Designing a nanobody against a Rieske domain-containing protein

Target, a Rieske domain-containing protein from Candidatus Marsarchaeota: MQALNEFTPLCKVSEVPKNGIKAFRINGRHYVVVEHAGKYECLDGLCPHAQGLLAFGQVFKNYLYCSYHQAVFDLDSGKPLPGSPTDQALKKYEAKVVGDTIYAKIPR

Starting nanobody, numbered sequentially rather than by an antibody scheme: EVQLVESGGGLVQAGGSLRLFCAASGFTVSGYEMAWLRQAPGKRREWVALIQSSGKTVYADSVKDRFTISRDNAKNTVSLQMNSLKPEDTAIYFCARLSVAAGLLWGQGTQVTVSS

Predicted starting complex, target first:
């Protein structure tokens, strides 16, 4: 079993707004950490449709809204609601909180 | 045919109140999560309020304690009571139905203009 050595430290839990988004750029790739209902999740930072930055989106309940093309994603599955301008799911990365720090398994 | 039609928008002075209505046809509003979003000129559409099928409500911080989302099952409508209005509340307000199964449905929007 792998410990934290496959995980990248992203930020402190205090740095992610309640029902909010914190964006990262790591090795030229965009990622976000979102908080909802006490859960922290790591996702690709680009909306699959038109490559819009999810950093400018909005978290509301368990939904992530991408304002560029009005896509709504279910954060639990990563899938867009039917009728969104995309059918491509968000890529989610395994994430965990150890102490006060959020870690994720993101590509190097 | 499923539709959402918003009404009740208009011009109101700052500090005033306005009530928006969202009439649904082709489905029953109580079976879904229903929401209000808004879009100010030159800005991105933003989340305002949501009512779950259970009746539980969620609000954006910017409107909390001023706006109330509610549902009238007999009329098959969702409404947004807006009190203590500010110029920054000026926007087109959109009603939406949200469902993982049935999908996302938008209304056409209704304009709210708050003058100082």
């Amino acid at each position: 079993m792998q410990a934290l050595n496959e995980f990248t430290p992203l930020c402190k839990v205090s740095e992610v707004p309640k029902n909010g988004i914190k964006a990262f750029r790591i090795n030229g790739r965009h990622y976000v950490v979102v908080e909802h209902a006490g859960k922290y999740e790591c996702l690709d930072g680009l909306c699959p449709h038109a490559q819009g930055l999810l950093a400018f989106g909005q978290v509301f309940k368990n939904y992530l809204y991408c304002s560029y093309h009005q896509a709504v994603f279910d954060l639990d599955s990563g899938k867009p609601l039917p009728g969104s301008p995309t059918d491509q799911a968000l890529k989610k990365y395994e994430a965990k909180v150890v102490g006060d720090t959020i870690y994720a398994k993101i590509p190097r | 045919e499923v539709q959402l039609v918003e009404s009740g928008g208009g011009l109101v002075q700052a500090g005033g109140s306005l009530r928006l209505f969202c009439a649904a046809s082709g489905f029953t509003v109580s079976g879904y999560e229903m929401a209000w979003l808004r879009q100010a000129p030159g800005k991105r559409r933003e989340w305002v309020a949501l009512i779950q099928s259970s009746g539980k409500t969620v609000y954006a911080d910017s409107v909390k304690d001023r706006f109330t989302i509610s549902r009238d099952n007999a009329k098959n409508t969702v409404s947004l009571q807006m009190n203590s209005l500010k110029p920054e509340d000026t926007a087109i307000y959109f009603c939406a139905r949200l469902s993982v199964a049935a999908g996302l449905l938008w209304g056409q929007g209704t304009q709210v203009t708050v003058s100082s």

Every structure and every effect on binding described here comes from computation, not from experiment.

1. Problem: The starting binder is the first parent sequence. Its Val58 rests on the target's Phe60, Leu98 on Tyr63 and Leu81, and Leu104 on Val72 and Leu81. Gly103 grazes the target's Pro82, with which Leu104 shares a backbone hydrogen bond. Are V58N, L98I, G103A and L104G predicted to make a better binder? Solution: No, a far worse one, and the parent sequence stays. No reliable binding position emerges. Stripping away the Leu104 side chain may remove needed hydrophobic contact, but the mutations cannot be judged separately.

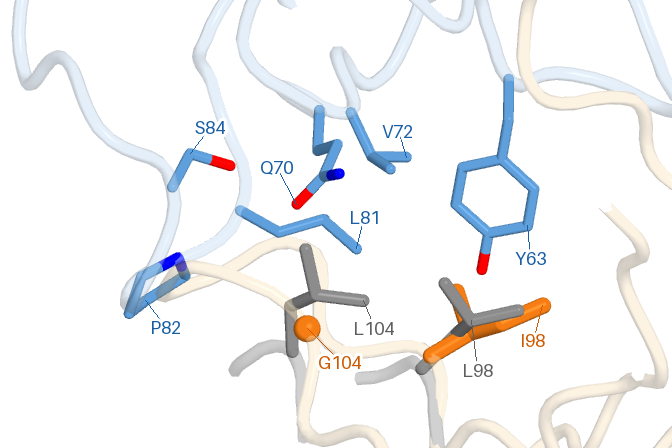
L98I and L104G overlaid on the parent's pose near target Tyr63, Val72 and Leu81, with old side chains gray, new ones orange and target residues blue. These views use one predicted model apiece and draw its polar contacts as dashes; only those that persist from model to model count as bonds in the text.

2. Problem: The binder's Glu33 forms a salt bridge with the target's Lys61 and a hydrogen bond with Tyr63. Gln52 lies against Lys61, Tyr59 brushes Phe60, and Leu104 covers Val72 and Leu81. Do E33I, Q52N, Y59R and L104Y weaken the modelled interaction? Solution: Yes, severely, and they are dropped. The complex is too uncertain to show contacts. One possible cause is that isoleucine can make neither of Glu33's polar bonds.

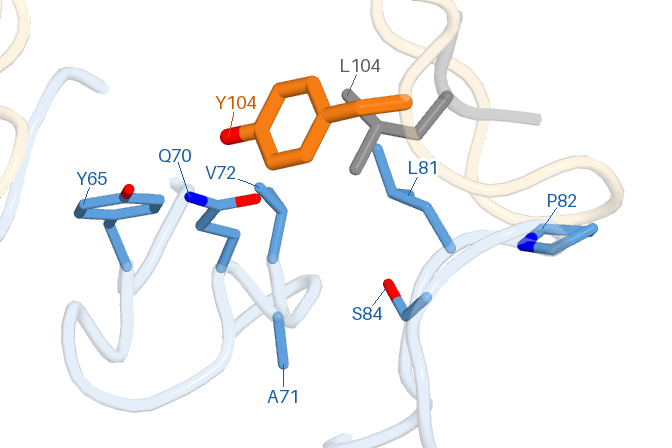
L104Y overlaid on the parent's pose near target Val72, Leu81 and Pro82.

3. Problem: The binder's Leu50 meets the target's Phe60, Lys61 and Tyr63, Leu98 meets Tyr63 and Leu81, and Gly103 skims Pro82. May I ask whether L50F, L98T and G103L are bad news for predicted binding? Solution: Yes, very bad news, so the parent sequence stands. The binder finds no dependable placement. Added bulk at 50 or 103, or a smaller, polar residue at 98, could each spoil the fit.

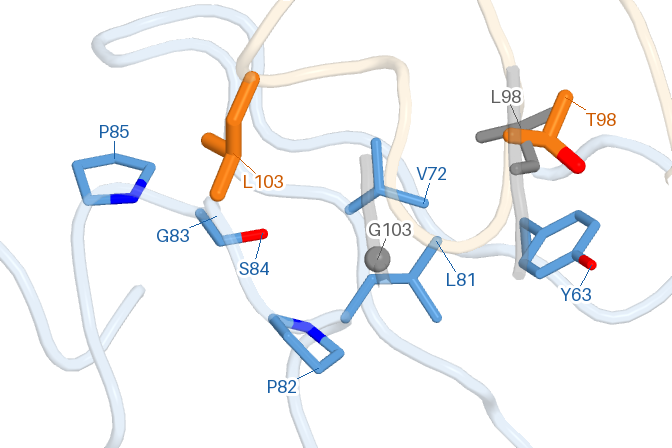
G103L and L98T overlaid on the parent's pose near target Tyr63, Leu81 and Pro82.

4. Problem: The binder's Tyr59 grazes the target's Phe60, and Val100 rests on Asp74. Leu98 and Leu104 share Leu81, also touching Tyr63 and Val72 respectively. Do Y59W, L98W, V100N and L104F strengthen computed binding? Solution: No, it gets much weaker, and none is kept. With no trustworthy structure, crowding by the larger rings around the target's Leu81 is only a guess.

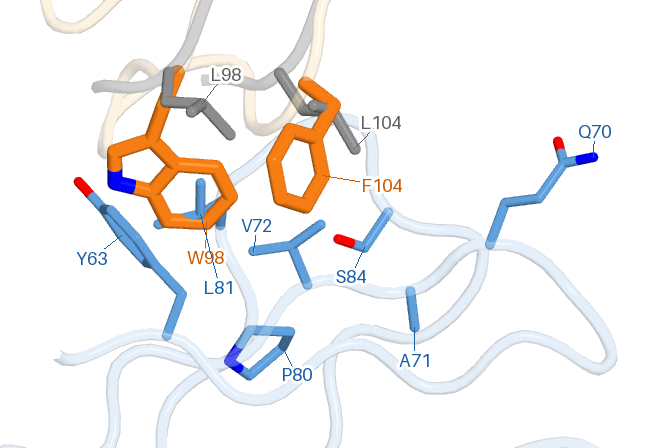
L104F and L98W overlaid on the parent's pose near target Tyr63, Val72 and Leu81.

5. Problem: The binder's Gln52, in CDR2, lies against the target's Lys61. Does Q52E make a better binder in the prediction? Solution: Yes, it does, and this becomes the parent sequence. Glu52 keeps the contact and adds a salt bridge, while the binder's Val100 now reaches the target's Leu81. Glutamate is shaped much like glutamine, so its negative charge beside the positive lysine is the likely benefit.

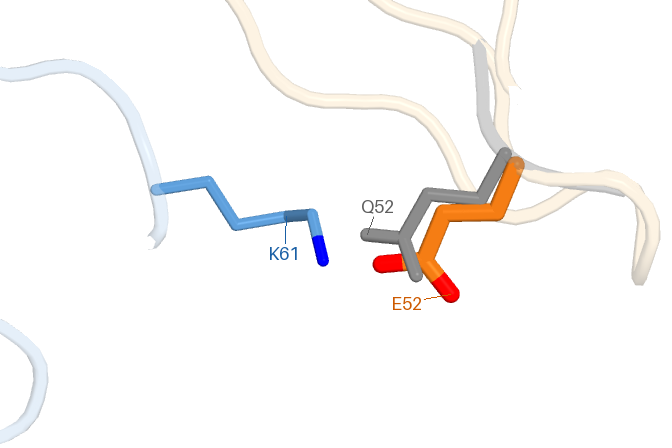
Q52E beside target Lys61.

6. Problem: The binder's Tyr59 lightly touches the target's Phe60, Leu98 sits on Tyr63 and Leu81, and Ser99 skims Leu81 and Pro82. Are Y59L, L98I and S99D expected to weaken the interaction? Solution: Yes, they weaken it and are discarded. Leu59 and Asp99 remain marginal, while Ile98 holds the target's Tyr63 but loses Leu81. The binder's Leu37 gains Tyr65, but Leu50 leaves Tyr63 and Val100 leaves Asp74 and Leu81. Thinner packing may explain the decline.

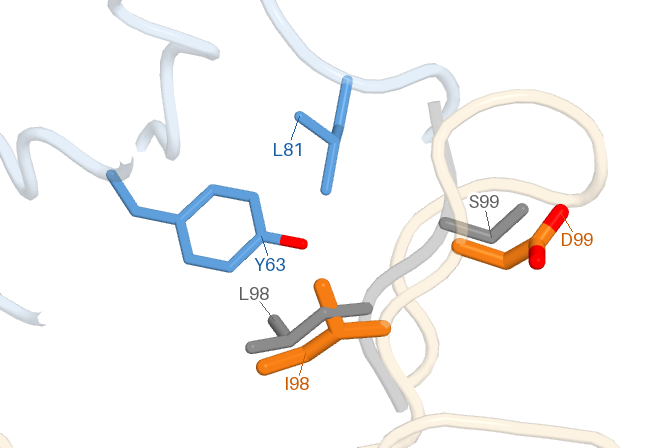
L98I and S99D near target Tyr63 and Leu81.

7. Problem: The binder's Leu50, in CDR2, nestles against the target's Phe60, Lys61 and Tyr63. Is L50I bad news for predicted binding? Solution: No, neither good nor bad, and Leu50 stays. Isoleucine touches the same residues, suggesting that a hydrophobic side chain of this size serves with either branching pattern.

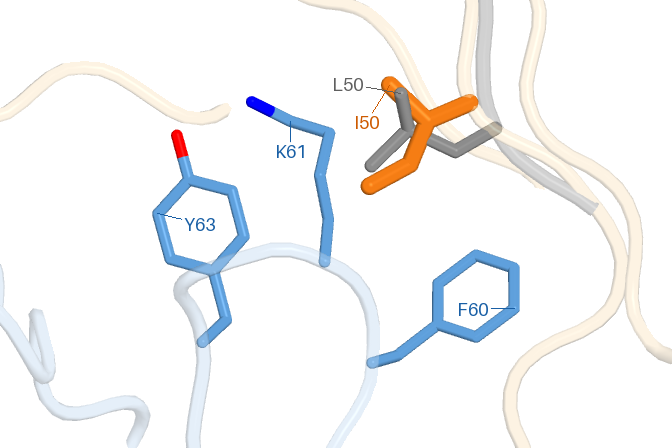
L50I among target Phe60, Lys61 and Tyr63.

8. Problem: The binder's Leu50 and Val58 both contact the target's Phe60, while Gly103 grazes Leu81 and Pro82, and Leu104 covers Val72 and Leu81. Do L50F, V58G, G103S and L104F strengthen modelled binding? Solution: No, it falls sharply, and the parent sequence remains. The binder's placement is unreliable. Phenylalanine at 50 and at 104 has appeared in earlier poor variants, hinting at limited room, though always alongside other mutations.

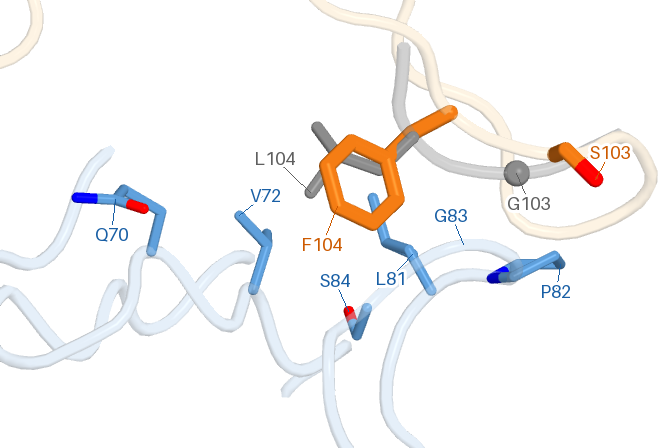
L104F and G103S near target Val72, Leu81 and Pro82.

9. Problem: The binder's Ala101, in CDR3, only brushes the target's Pro82. Is A101I predicted to make a better binder? Solution: No, it is about the same and is not adopted. Ile101 is just as peripheral, so its extra hydrophobic surface probably has little to rest against.

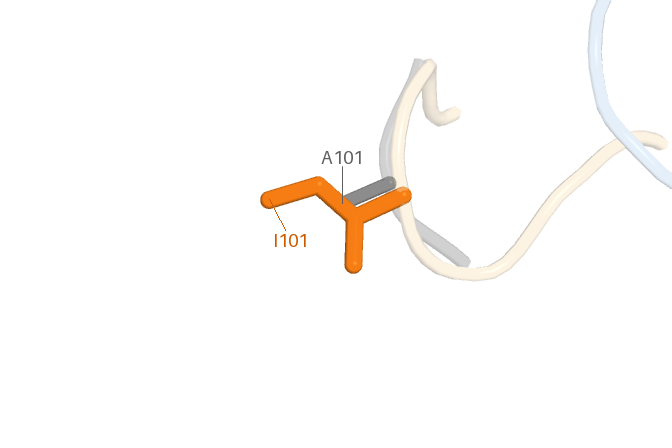
A101I, with no target residue close enough to draw.

10. Problem: The binder's Ser99, also in CDR3, makes glancing contact with the target's Leu81 and Pro82. Does S99M weaken the computed interaction? Solution: Yes, greatly, and Ser99 stays. This mutation alone leaves no credible bound arrangement. Serine's faint contacts do not explain that; perhaps the loop needs a small residue here to hold its shape.

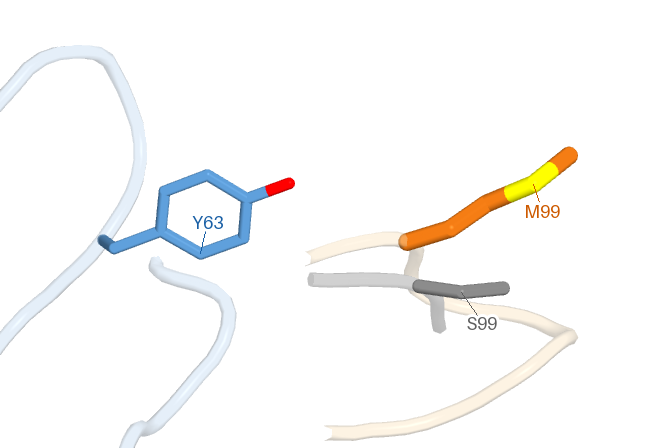
S99M near target Tyr63.

11. Problem: The binder's Tyr59 just reaches the target's Phe60. May I ask whether Y59L alone is bad news for predicted binding? Solution: No, neither good nor bad, and the parent sequence is unchanged. Leu59 is equally marginal. The decline in round 6 therefore more likely came from L98I, S99D or the combination.

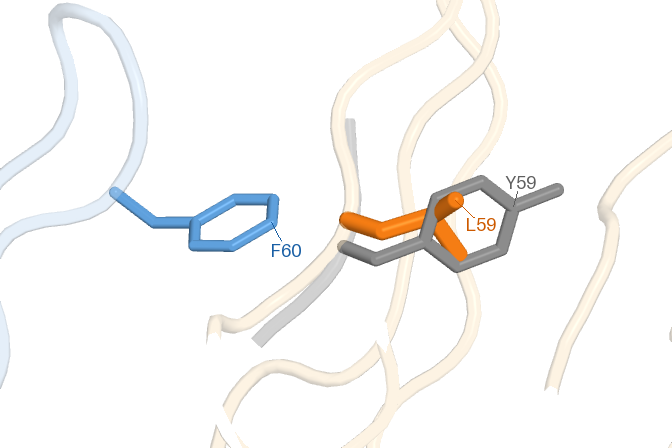
Y59L near target Phe60.

12. Problem: The binder's Leu98, in CDR3, spans the target's Tyr63 and Leu81. Is L98R expected to strengthen binding? Solution: No, binding gets far weaker, and Leu98 stays. No convincing complex forms. A long, positively charged side chain probably suits this hydrophobic patch poorly, especially with the target's Lys61 nearby.

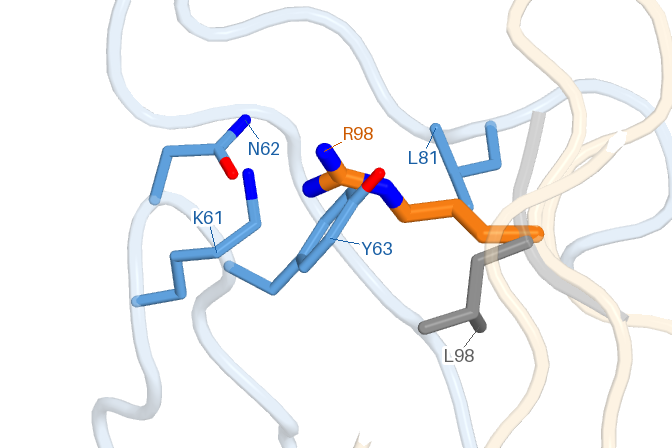
L98R overlaid on the parent's pose near target Lys61, Tyr63 and Leu81.

13. Problem: The binder's Glu33 and Glu52 form salt bridges with the target's Lys61, and Glu33 also hydrogen-bonds to Tyr63. Ser99 and Gly103 skim Leu81 and Pro82. Do E33F, E52D, S99E and G103I make a better predicted binder? Solution: No, a much worse one, and all are dropped. The structure is too uncertain to interpret. Losing the acid at 33 and enlarging residue 99 both echo earlier setbacks, and either could contribute.

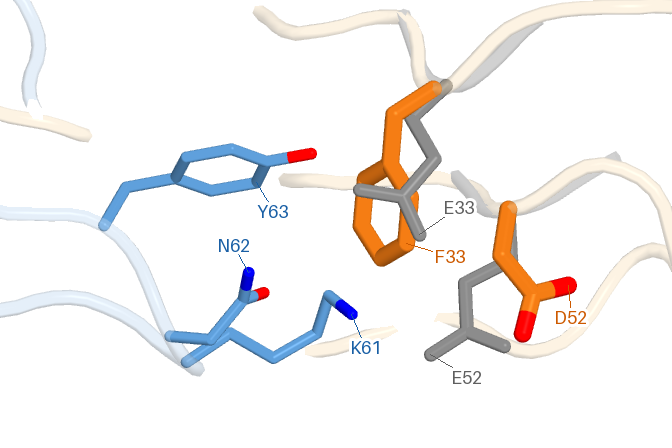
E33F and E52D overlaid on the parent's pose near target Lys61 and Tyr63.

14. Problem: The binder's Glu52 pairs with the target's Lys61, Val58 rests on Phe60, and Tyr59 grazes that ring. Do E52Q, V58T and Y59D weaken the modelled interaction? Solution: Yes, they do, so the parent sequence holds. Thr58 and Asp59 keep similar contacts, but Gln52 touches Lys61 without a salt bridge. Undoing round 5 probably accounts for at least part of the loss.

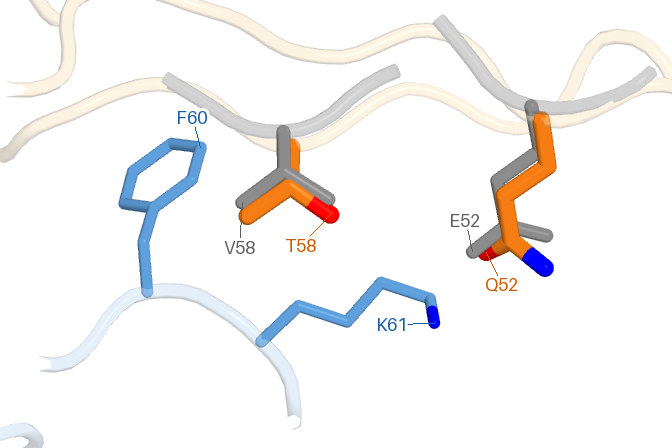
V58T and E52Q near target Phe60 and Lys61.

15. Problem: The binder's Tyr32 and Lys56 have no stable target contact. Glu33 bonds to the target's Lys61 and Tyr63, and Leu98 lies on Tyr63 and Leu81. Are Y32T, E33D, K56T and L98I bad news for predicted binding? Solution: No, they are good news, and all enter the parent sequence. Thr32 and Thr56 stay clear of the target. Asp33 keeps the salt bridge and hydrogen bond, now packing against Lys61 instead of Tyr63, and Ile98 exchanges Leu81 for Phe60. In the binder's framework, Leu37 gains the target's Tyr65, Arg44 trades Phe56 for Tyr68, and Arg45 swaps packing on Tyr65 for a backbone hydrogen bond. The binder's Leu50 loses Tyr63. The shorter acid may let the interface settle differently, but no single mutation can be credited.

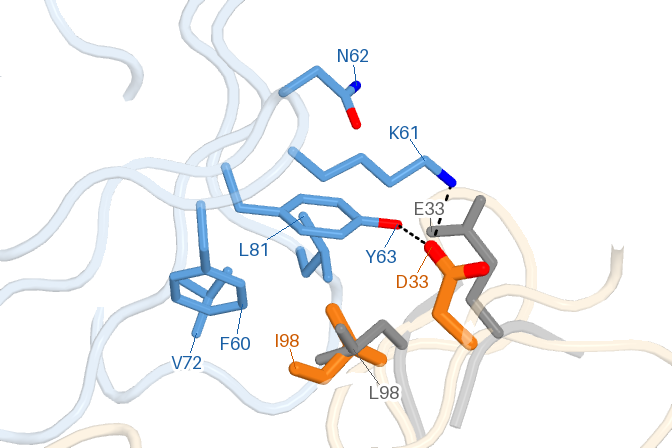
E33D and L98I near target Phe60, Lys61, Tyr63 and Leu81.

16. Problem: The binder's Leu104 now rests on the target's Val72 and keeps its backbone hydrogen bond with Pro82. Does L104M strengthen computed binding? Solution: No, binding gets weaker, and Leu104 stays. Met104 touches both Val72 and Leu81, but the hydrogen bond disappears. That backbone link may matter more than the added packing.

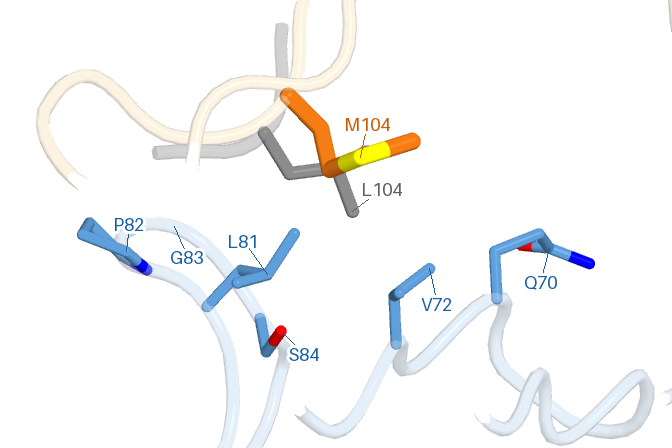
L104M near target Val72, Leu81 and Pro82.

17. Problem: The binder's Val58 and Ala102 lack steady target contacts at this stage, while Ile98 touches the target's Phe60 and Tyr63. Are V58S, I98L and A102V predicted to make a better binder? Solution: Yes, a far better one, which becomes the parent sequence. Leu98 keeps both contacts, regains Leu81 and adds a backbone hydrogen bond to Tyr63, against which the binder's Asp33 now also packs. Ser58 remains free, and Val102 brushes the target's Pro82. Leucine branches farther from the backbone than isoleucine and may span this patch better, though its effect is not isolated.

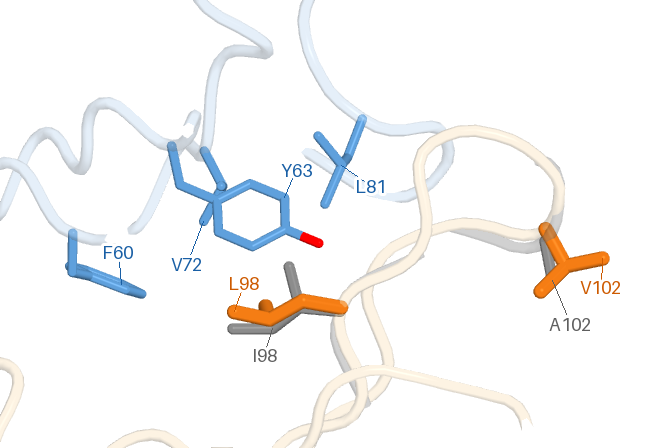
I98L and A102V, with target Phe60, Tyr63, Val72 and Leu81.

18. Problem: The binder's Gly31 and Thr32 make no lasting target contact, and Ala101 and Val102 merely skim the target's Pro82. Do G31S, T32V, A101E and V102A weaken the predicted interaction? Solution: No, it is essentially unaffected, and the parent sequence is retained. Glu101 still grazes Pro82, while Ser31, Val32 and Ala102 have no steady contact. These positions seem tolerant, which also suggests that A102V contributed little in round 17.

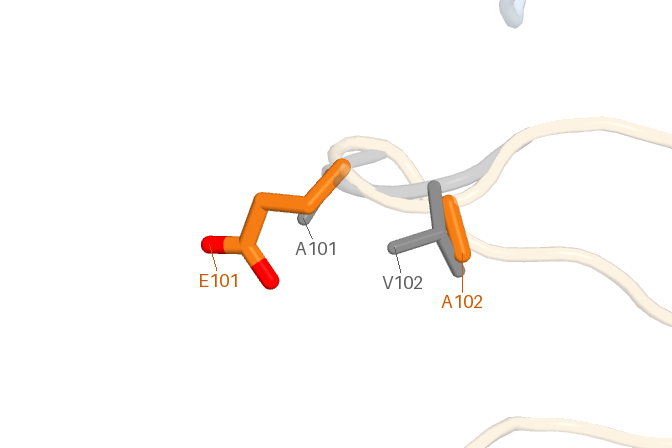
A101E and V102A, with no target residue close enough to draw.

The best design comes from round 17. It carries Y32T, E33D, Q52E, K56T, V58S and A102V, has a confidently modelled interface, and is predicted to bind far better than the start.

Final sequence: EVQLVESGGGLVQAGGSLRLFCAASGFTVSGTDMAWLRQAPGKRREWVALIESSGTTSYADSVKDRFTISRDNAKNTVSLQMNSLKPEDTAIYFCARLSVAVGLLWGQGTQVTVSS

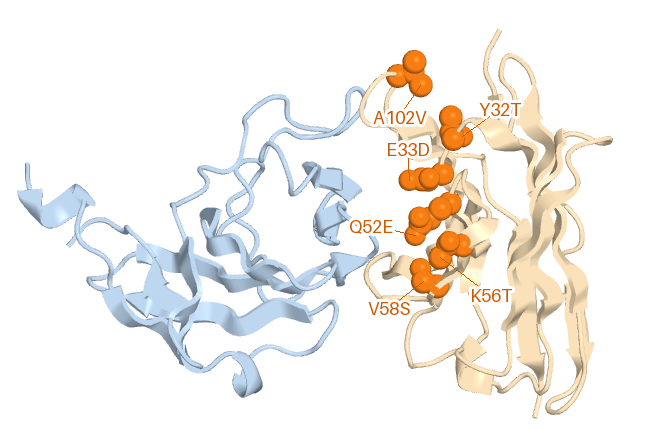
The final complex, with the target pale blue, the binder pale orange and side chains that differ from the start as orange spheres.

What does this target want from a binder? The predictions favor acidic residues at binder positions 33 and 52, facing the target's Lys61. Asp33 supplies a salt bridge and a hydrogen bond to Tyr63. Glu52 helps when introduced alone, although the final model shows it only packing against the lysine.

They also favor medium-sized aliphatic side chains on the target's hydrophobic surface: leucine or isoleucine at 50 against Phe60, leucine at 98 across Phe60, Tyr63 and Leu81, and leucine at 104 on Val72 and Leu81, with its backbone bonded to Pro82. The binder's Val100 adds contact with Asp74. Its framework residues Leu37, Arg44, Arg45, Trp47 and Trp106, never varied here, cover the target's Gln58, Phe60, Tyr65, Ser67, Tyr68 and Gln70.

The predictions disfavor arginine at binder position 98 and methionine at 99 or 104, each tested alone. Aromatic residues at 50, 98 or 104, hydrophobic residues at 33 and replacements for Gly103 also look risky, but only on evidence from combined mutations. The tolerated changes at 31, 32, 59, 101 and 102 suggest that these positions offer some freedom but little predicted gain.